Binder variants against a MIP18 family-like domain-containing protein from Hyphomicrobiales

Target sequence: MFPMPAHKISRSAILAALRDIEDPELGTDIVELGLIYAVGISEDGAVRIEMTTTTRFCPVSAFIAEAVKVRTDAVDGVSATIVEMVYDPAWSPEMMGRLPRE

Starting binder: SRRLKDLSPEEQRRSLRLSKRFFRRFVAKRGDPEVTRKIIEVFIRIAEEHRPYVSPEALETHEEFLSYLKSLL

Modelled complex:
């Protein structure tokens, strides 16, 4: 598999891949919940995802982060994924429907 | 995220039940079998790393989850 140039990695394809991941407490996908705060794509094809969870508890939060990494790694052109868990701002229901920043 | 040892036994059991629910739903949305095997191995590693911090009251739940994951390989 040969990676595509970074400018051809689709942010919308990353988000679509992440919509397959459901929050285990609420059952809604993590993109619709607004749990993905940022998606950054580097020129070398590396993707940085800032995200949170509705619960901060291990191990469930660690499993969700790994699932995000696995799904993002599978998107065309992605060479590597770094998932950063952030808890500031704390997630709230008012964030539902928000799309991640760059 | 909060470390497992900082959770009450009930919070630990709840986190383990949520982990089981998450995993089952995640693999039900099938992808590449090789990717699925990789995520199972990662989940096993994470569960084993957490095992020393599981309270006595949550241990059966933890061991059942770990055994379930291993049975899928």
């Amino acid at each position: 598999m040969f990676p595509m140039p970074a400018h051809k990695i689709s942010r919308s394809a990353i988000l679509a891949a992440l919509r397959d991941i459901e929050d285990p407490e609420l059952g809604t996908d993590i993109v619709e919940l607004g749990l993905i705060y940022a998606v950054g794509i580097s020129e070398d094809g590396a993707v940085r995802i800032e995200m949170t969870t509705t619960t901060r508890f291990c191990p469930v939060s660690a499993f969700i982060a790994e699932a995000v990494k696995v799904r993002t790694d599978a998107v065309d052109g992605v060479s590597a994924t770094i998932v950063e868990m952030v808890y500031d701002p704390a997630w709230s229901p008012e964030m539902m429907g928000r799309l991640p920043r760059e | 995220s909060r470390r497992l040892k900082d959770l009450s036994p009930e919070e630990q059991r709840r986190s383990l039940r949520l982990s089981k629910r998450f995993f089952r739903r995640f693999v039900a949305k099938r992808g590449d079998p090789e990717v699925t095997r990789k995520i199972i191995e990662v989940f096993i590693r994470i569960a084993e790393e957490h095992r020393p911090y599981v309270s006595p009251e949550a241990l059966e739940t933890h061991e059942e989850f770990l055994s379930y994951l291993k049975s899928l390989l």

All structures and binding effects described here are computed predictions, not measurements.

Step 1. What happens when the starting binder receives S19->Y in helix 1 and H50->I in helix 2?

Result: Predicted binding is much weaker, and the start remains the running best. Binder S19 hydrogen-bonds to the backbone of target V60 and touches target F63, while binder H50 rests on target P59. The variant cannot be placed reliably, so its contacts are unknown. Tyrosine may be too large for the serine's niche, but either replacement could be responsible.

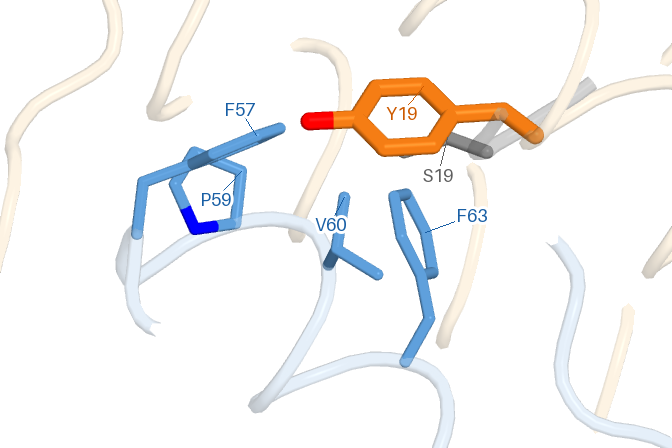
Binder S19->Y near target F57, P59, V60 and F63, with the old side chain gray, the new one orange and target residues blue. The close-ups each come from a single predicted structure, whose polar contacts are dashed; some don't hold up in repeat predictions, and the text doesn't count them.

Step 2. How does the binder fare with S15->W in helix 1 and K29->Y in the following loop?

Result: It is far less likely to bind, by the model, and both replacements are dropped. Binder S15 hydrogen-bonds to the backbone of target C58, and binder K29 forms a salt bridge with target E22. No dependable pose emerges. Losing the small hydroxyl side chain, the positive charge or both could be the cause.

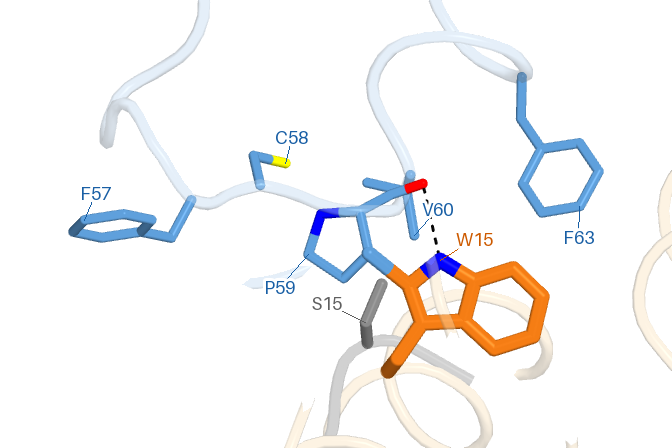
Binder S15->W beside target F57, C58, P59, V60 and F63.

Step 3. What follows from binder L18->F in helix 1 with I46->L in helix 2?

Result: The modelled interface deteriorates sharply, so the start is retained. Binder L18 lies against target P24, E25 and V60, and binder I46 against target A62, F63 and E66. Both positions stay hydrophobic, which suggests a problem of shape, but the new pose is too uncertain to locate it.

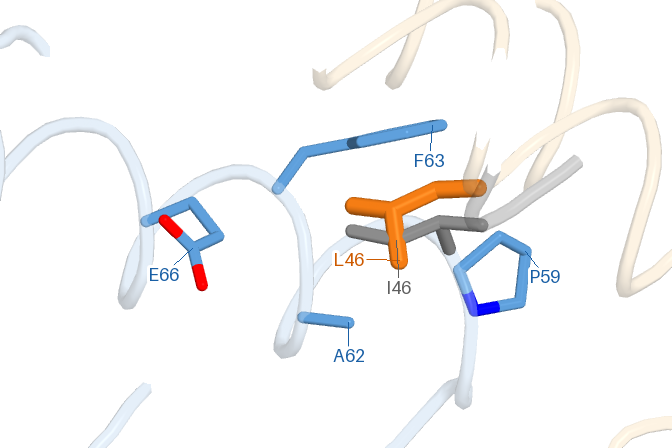
Binder I46->L with target P59, A62, F63 and E66.

Step 4. What do S15->F and L18->M, both in binder helix 1, do together?

Result: They give a much poorer predicted binder and are discarded. Phenylalanine cannot make the serine's hydrogen bond to target C58, and methionine puts a more flexible chain where leucine meets target P24, E25 and V60. With no trustworthy structure for the variant, crowding at binder position 15 is only a plausible guess.

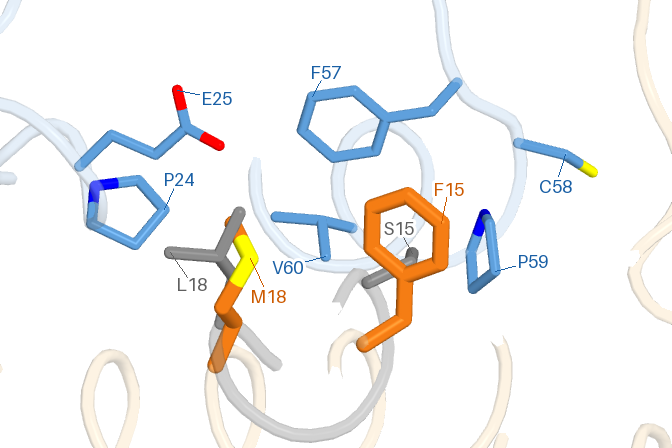
Binder L18->M and S15->F among target P24, E25 and F57 through V60.

Step 5. What is the effect of F23->I alone, in binder helix 1?

Result: The modelled interface improves greatly, and this variant becomes the running best. Binder F23 has no steady contact with the target, whereas I23 packs against target F63. Binder S15 also gains contact with target F57 and binder F43 with target E66, although binder L18 loses target V60. The smaller, branched side chain probably lets the helices settle better around target F63.

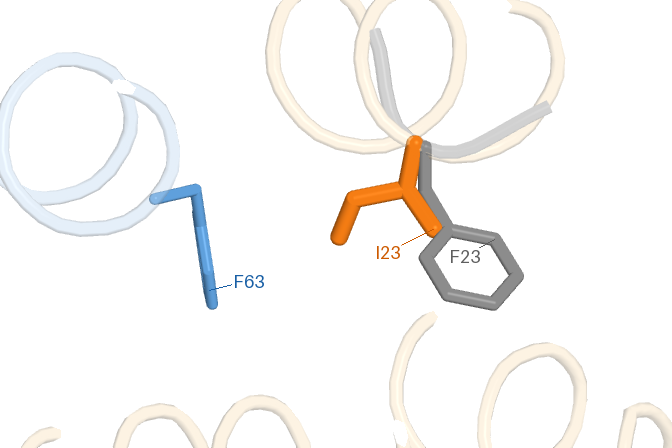
Binder F23->I next to target F63.

Step 6. With I23 in place, what does F26->I in binder helix 1 do?

Result: Predicted binding is about the same, and F26 stays. Its ring lies against target I21, A67 and R71, while isoleucine only grazes the latter two. Binder I23 loses target F63, among other losses, but binder S15 gains hydrogen bonds to the backbone of target F57 and V60, so the changes may offset each other.

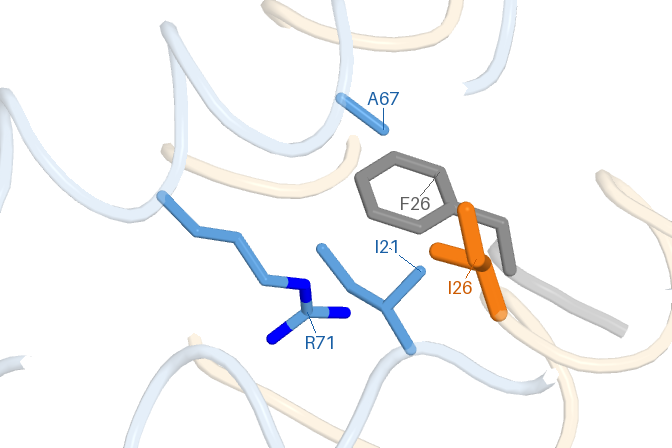
Binder F26->I facing target I21, A67 and R71.

Step 7. How does V42->A in binder helix 2 compare with the running best?

Result: The variant is about as likely to bind, by the model, and is not kept. Valine and alanine both touch target E66, suggesting that valine's extra carbons add little there.

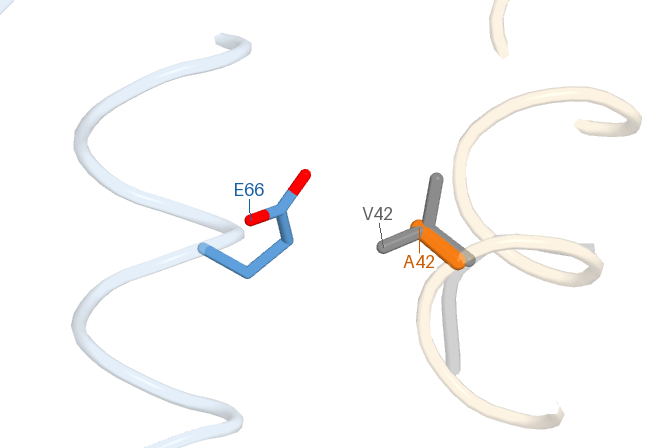
Binder V42->A alongside target E66.

Step 8. Back in binder helix 1, what comes of F26->L?

Result: This variant is predicted to bind more weakly, so F26 remains. Leucine keeps contact with target I21 but not A67 or R71; binder I23 also loses target F63, and binder I39 loses target E66. The ring may span this patch better, but isoleucine gives up packing too without a penalty, so the contacts do not fully explain the difference.

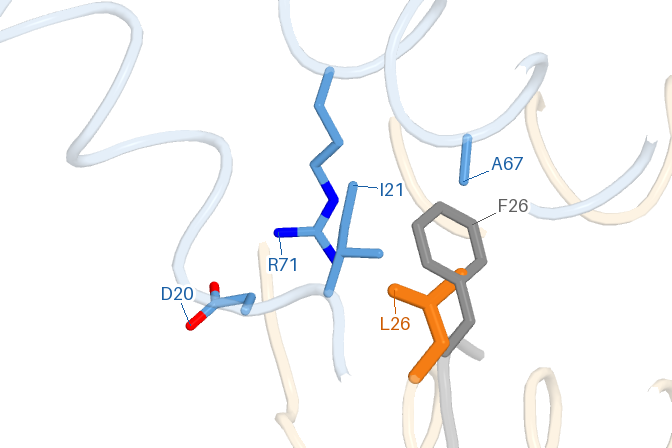
Binder F26->L with target D20, I21, A67 and R71.

Step 9. What happens with R2->I and R3->P in the binder's N-terminal loop?

Result: Predicted binding is stronger, and both replacements join I23 in the running best. Binder I2 keeps the backbone hydrogen bonds to target R56 and C58 and extends its packing from target R56 to F57. Binder P3 brushes target C58, where R3 has no lasting contact. Binder S1 gains hydrogen bonds to target S61 and Y87, and binder E11 touches target F57. Isoleucine may suit the aromatic surface while proline steadies the loop, though neither is tested alone.

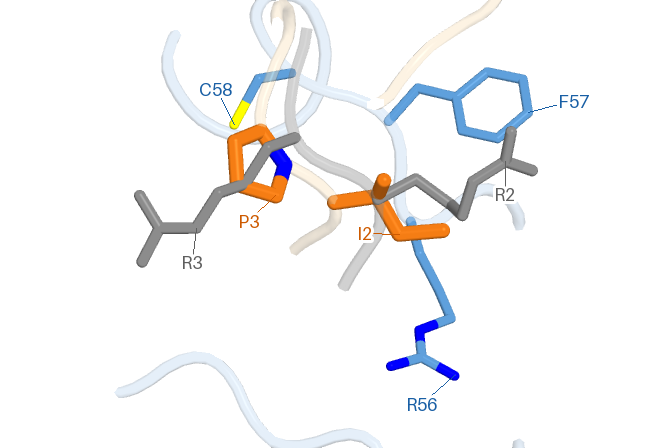
Binder R2->I and R3->P beside target R56, F57 and C58.

Step 10. What does Y53->F in binder helix 2 change?

Result: The modelled interface holds level, and Y53 is retained. Neither residue makes a steady contact with the target, which probably explains why removing the hydroxyl matters little.

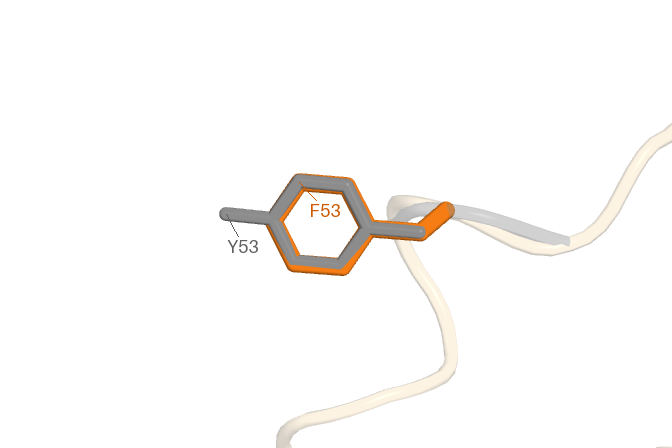
Binder Y53->F, with no target residue close enough to be drawn.

Step 11. How does the binder respond to F43->M, also in helix 2?

Result: It is an equally good predicted binder, or nearly so, and F43 stays. Phenylalanine touches target F63 and E66, and methionine only F63. Contacts elsewhere shift in both directions. A flexible hydrophobic chain seems able to stand in for the ring here.

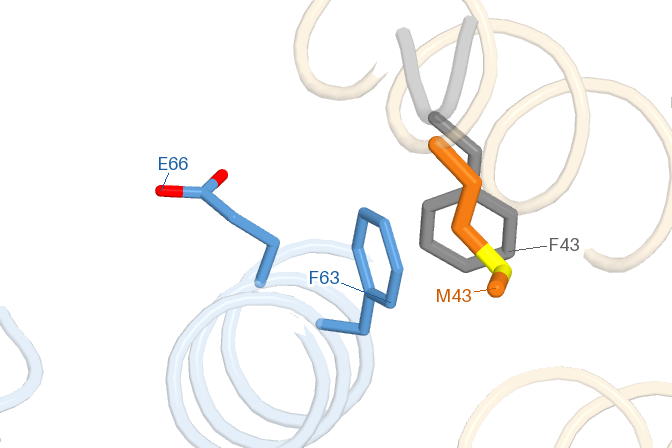
Binder F43->M near target F63 and E66.

Step 12. What follows from binder P3->G in the N-terminal loop with R21->I in helix 1?

Result: The variant is less likely to bind, by the model, and is set aside. Glycine grazes target C58 as proline does, but binder S1 loses its hydrogen bonds to target S61 and Y87. The new isoleucine still touches target P24 but lacks arginine's hydrogen bond to that residue's backbone. A looser loop, the change at binder position 21 or both may account for the decline.

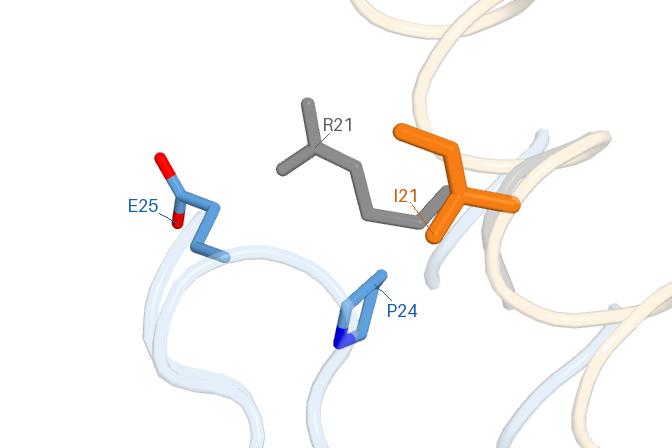
Binder R21->I with target P24 and E25.

Step 13. What is the effect of E11->L in binder helix 1?

Result: Predicted binding hardly moves, and E11 is kept. Both side chains lie against target F57, while binder K29 loses its packing against target E22. A more hydrophobic residue apparently offers no net advantage at this spot.

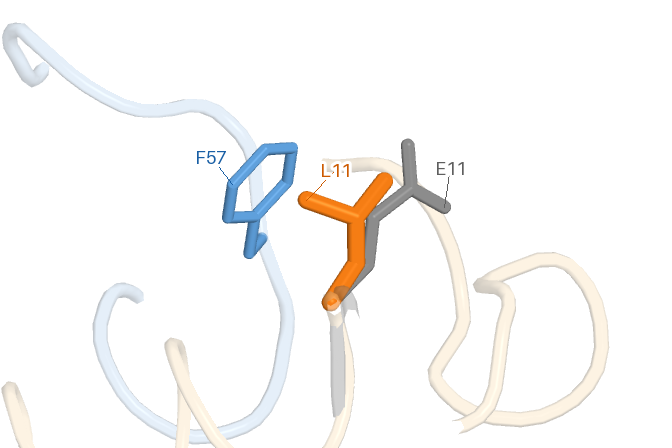
Binder E11->L next to target F57.

Step 14. How do I2->W and P3->Y in the binder's N-terminal loop fare?

Result: The modelled interface deteriorates, and neither is carried forward. Binder Y3 packs against target C58, but W2 has none of isoleucine's contacts, including the backbone hydrogen bonds to target R56 and C58. The hydrogen bonds from binder S1 to target S61 and Y87, and from binder S15 to target V60, also disappear. The added bulk probably pushes the loop out of position.

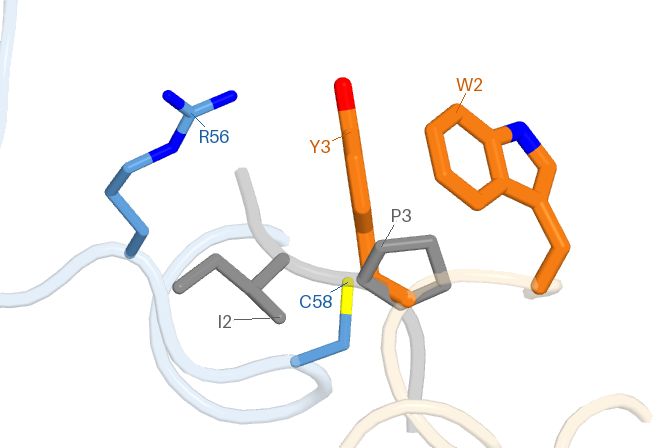
Binder I2->W and P3->Y near target R56 and C58, with the old binder laid onto the new pose.

Step 15. What comes of binder S15->M in helix 1 with V42->Y in helix 2?

Result: This variant is predicted to bind much more weakly and is dropped. Methionine touches target C58 and P59 but gives up the serine's hydrogen bonds to the backbone of target C58 and V60. Tyrosine, like valine, meets target E66, and binder S1 again loses its hydrogen bonds. Steps 2 and 4 also enlarge binder S15, making it the likelier cause, although it never changes alone.

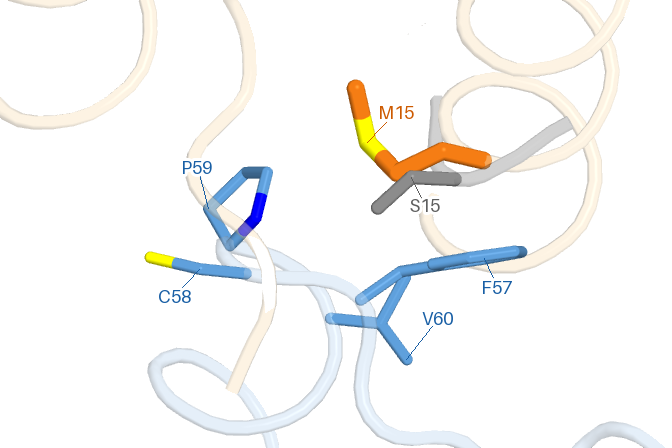
Binder S15->M among target F57, C58, P59 and V60.

Step 16. What does R21->H in binder helix 1 do on its own?

Result: Predicted binding is essentially unchanged, and R21 stays. Histidine keeps the packing against target P24 without the hydrogen bond to its backbone. That bond therefore seems dispensable, which points toward P3->G in step 12 without proving it.

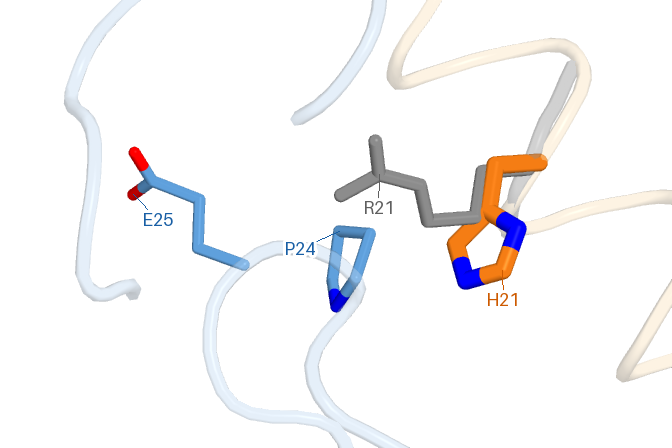
Binder R21->H beside target P24 and E25.

The best design overall carries R2->I, R3->P and F23->I, and is predicted to bind far more tightly than the start, with a confidently modelled interface.

Final binder: SIPLKDLSPEEQRRSLRLSKRFIRRFVAKRGDPEVTRKIIEVFIRIAEEHRPYVSPEALETHEEFLSYLKSLL

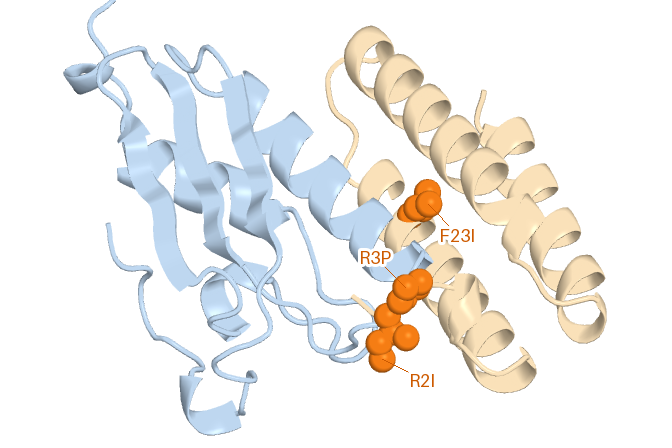
The whole final complex, with the target pale blue, the binder pale orange and the side chains that differ from the start as orange spheres.

The predictions favor a hydrophobic cluster around target F63, supplied by binder F22, I23, F43, I46 and F65. Isoleucine in place of phenylalanine at binder position 23 is the clearest single gain, and methionine is tolerated at 43. Nearby, binder F26 covers target I21, A67 and R71; isoleucine is tolerated there, but leucine is disfavored. Binder R14, R25 and K29 meet target E25 and E22 with positive charges, although no step isolates their value.

Along target R56 through V60, the predictions favor a close approach to the backbone. That means small hydrogen-bonding serines at binder positions 15 and 19, and an I2 and P3 loop that pairs with the target backbone while binder S1 reaches target S61 and Y87. Paired replacements argue against bulky residues at binder positions 15 and 19, large aromatics at 2 and 3, glycine at 3 and reshaping L18, though individual blame is uncertain. The single replacements tried at binder positions 11, 21, 42 and 53 leave predicted binding about where it is.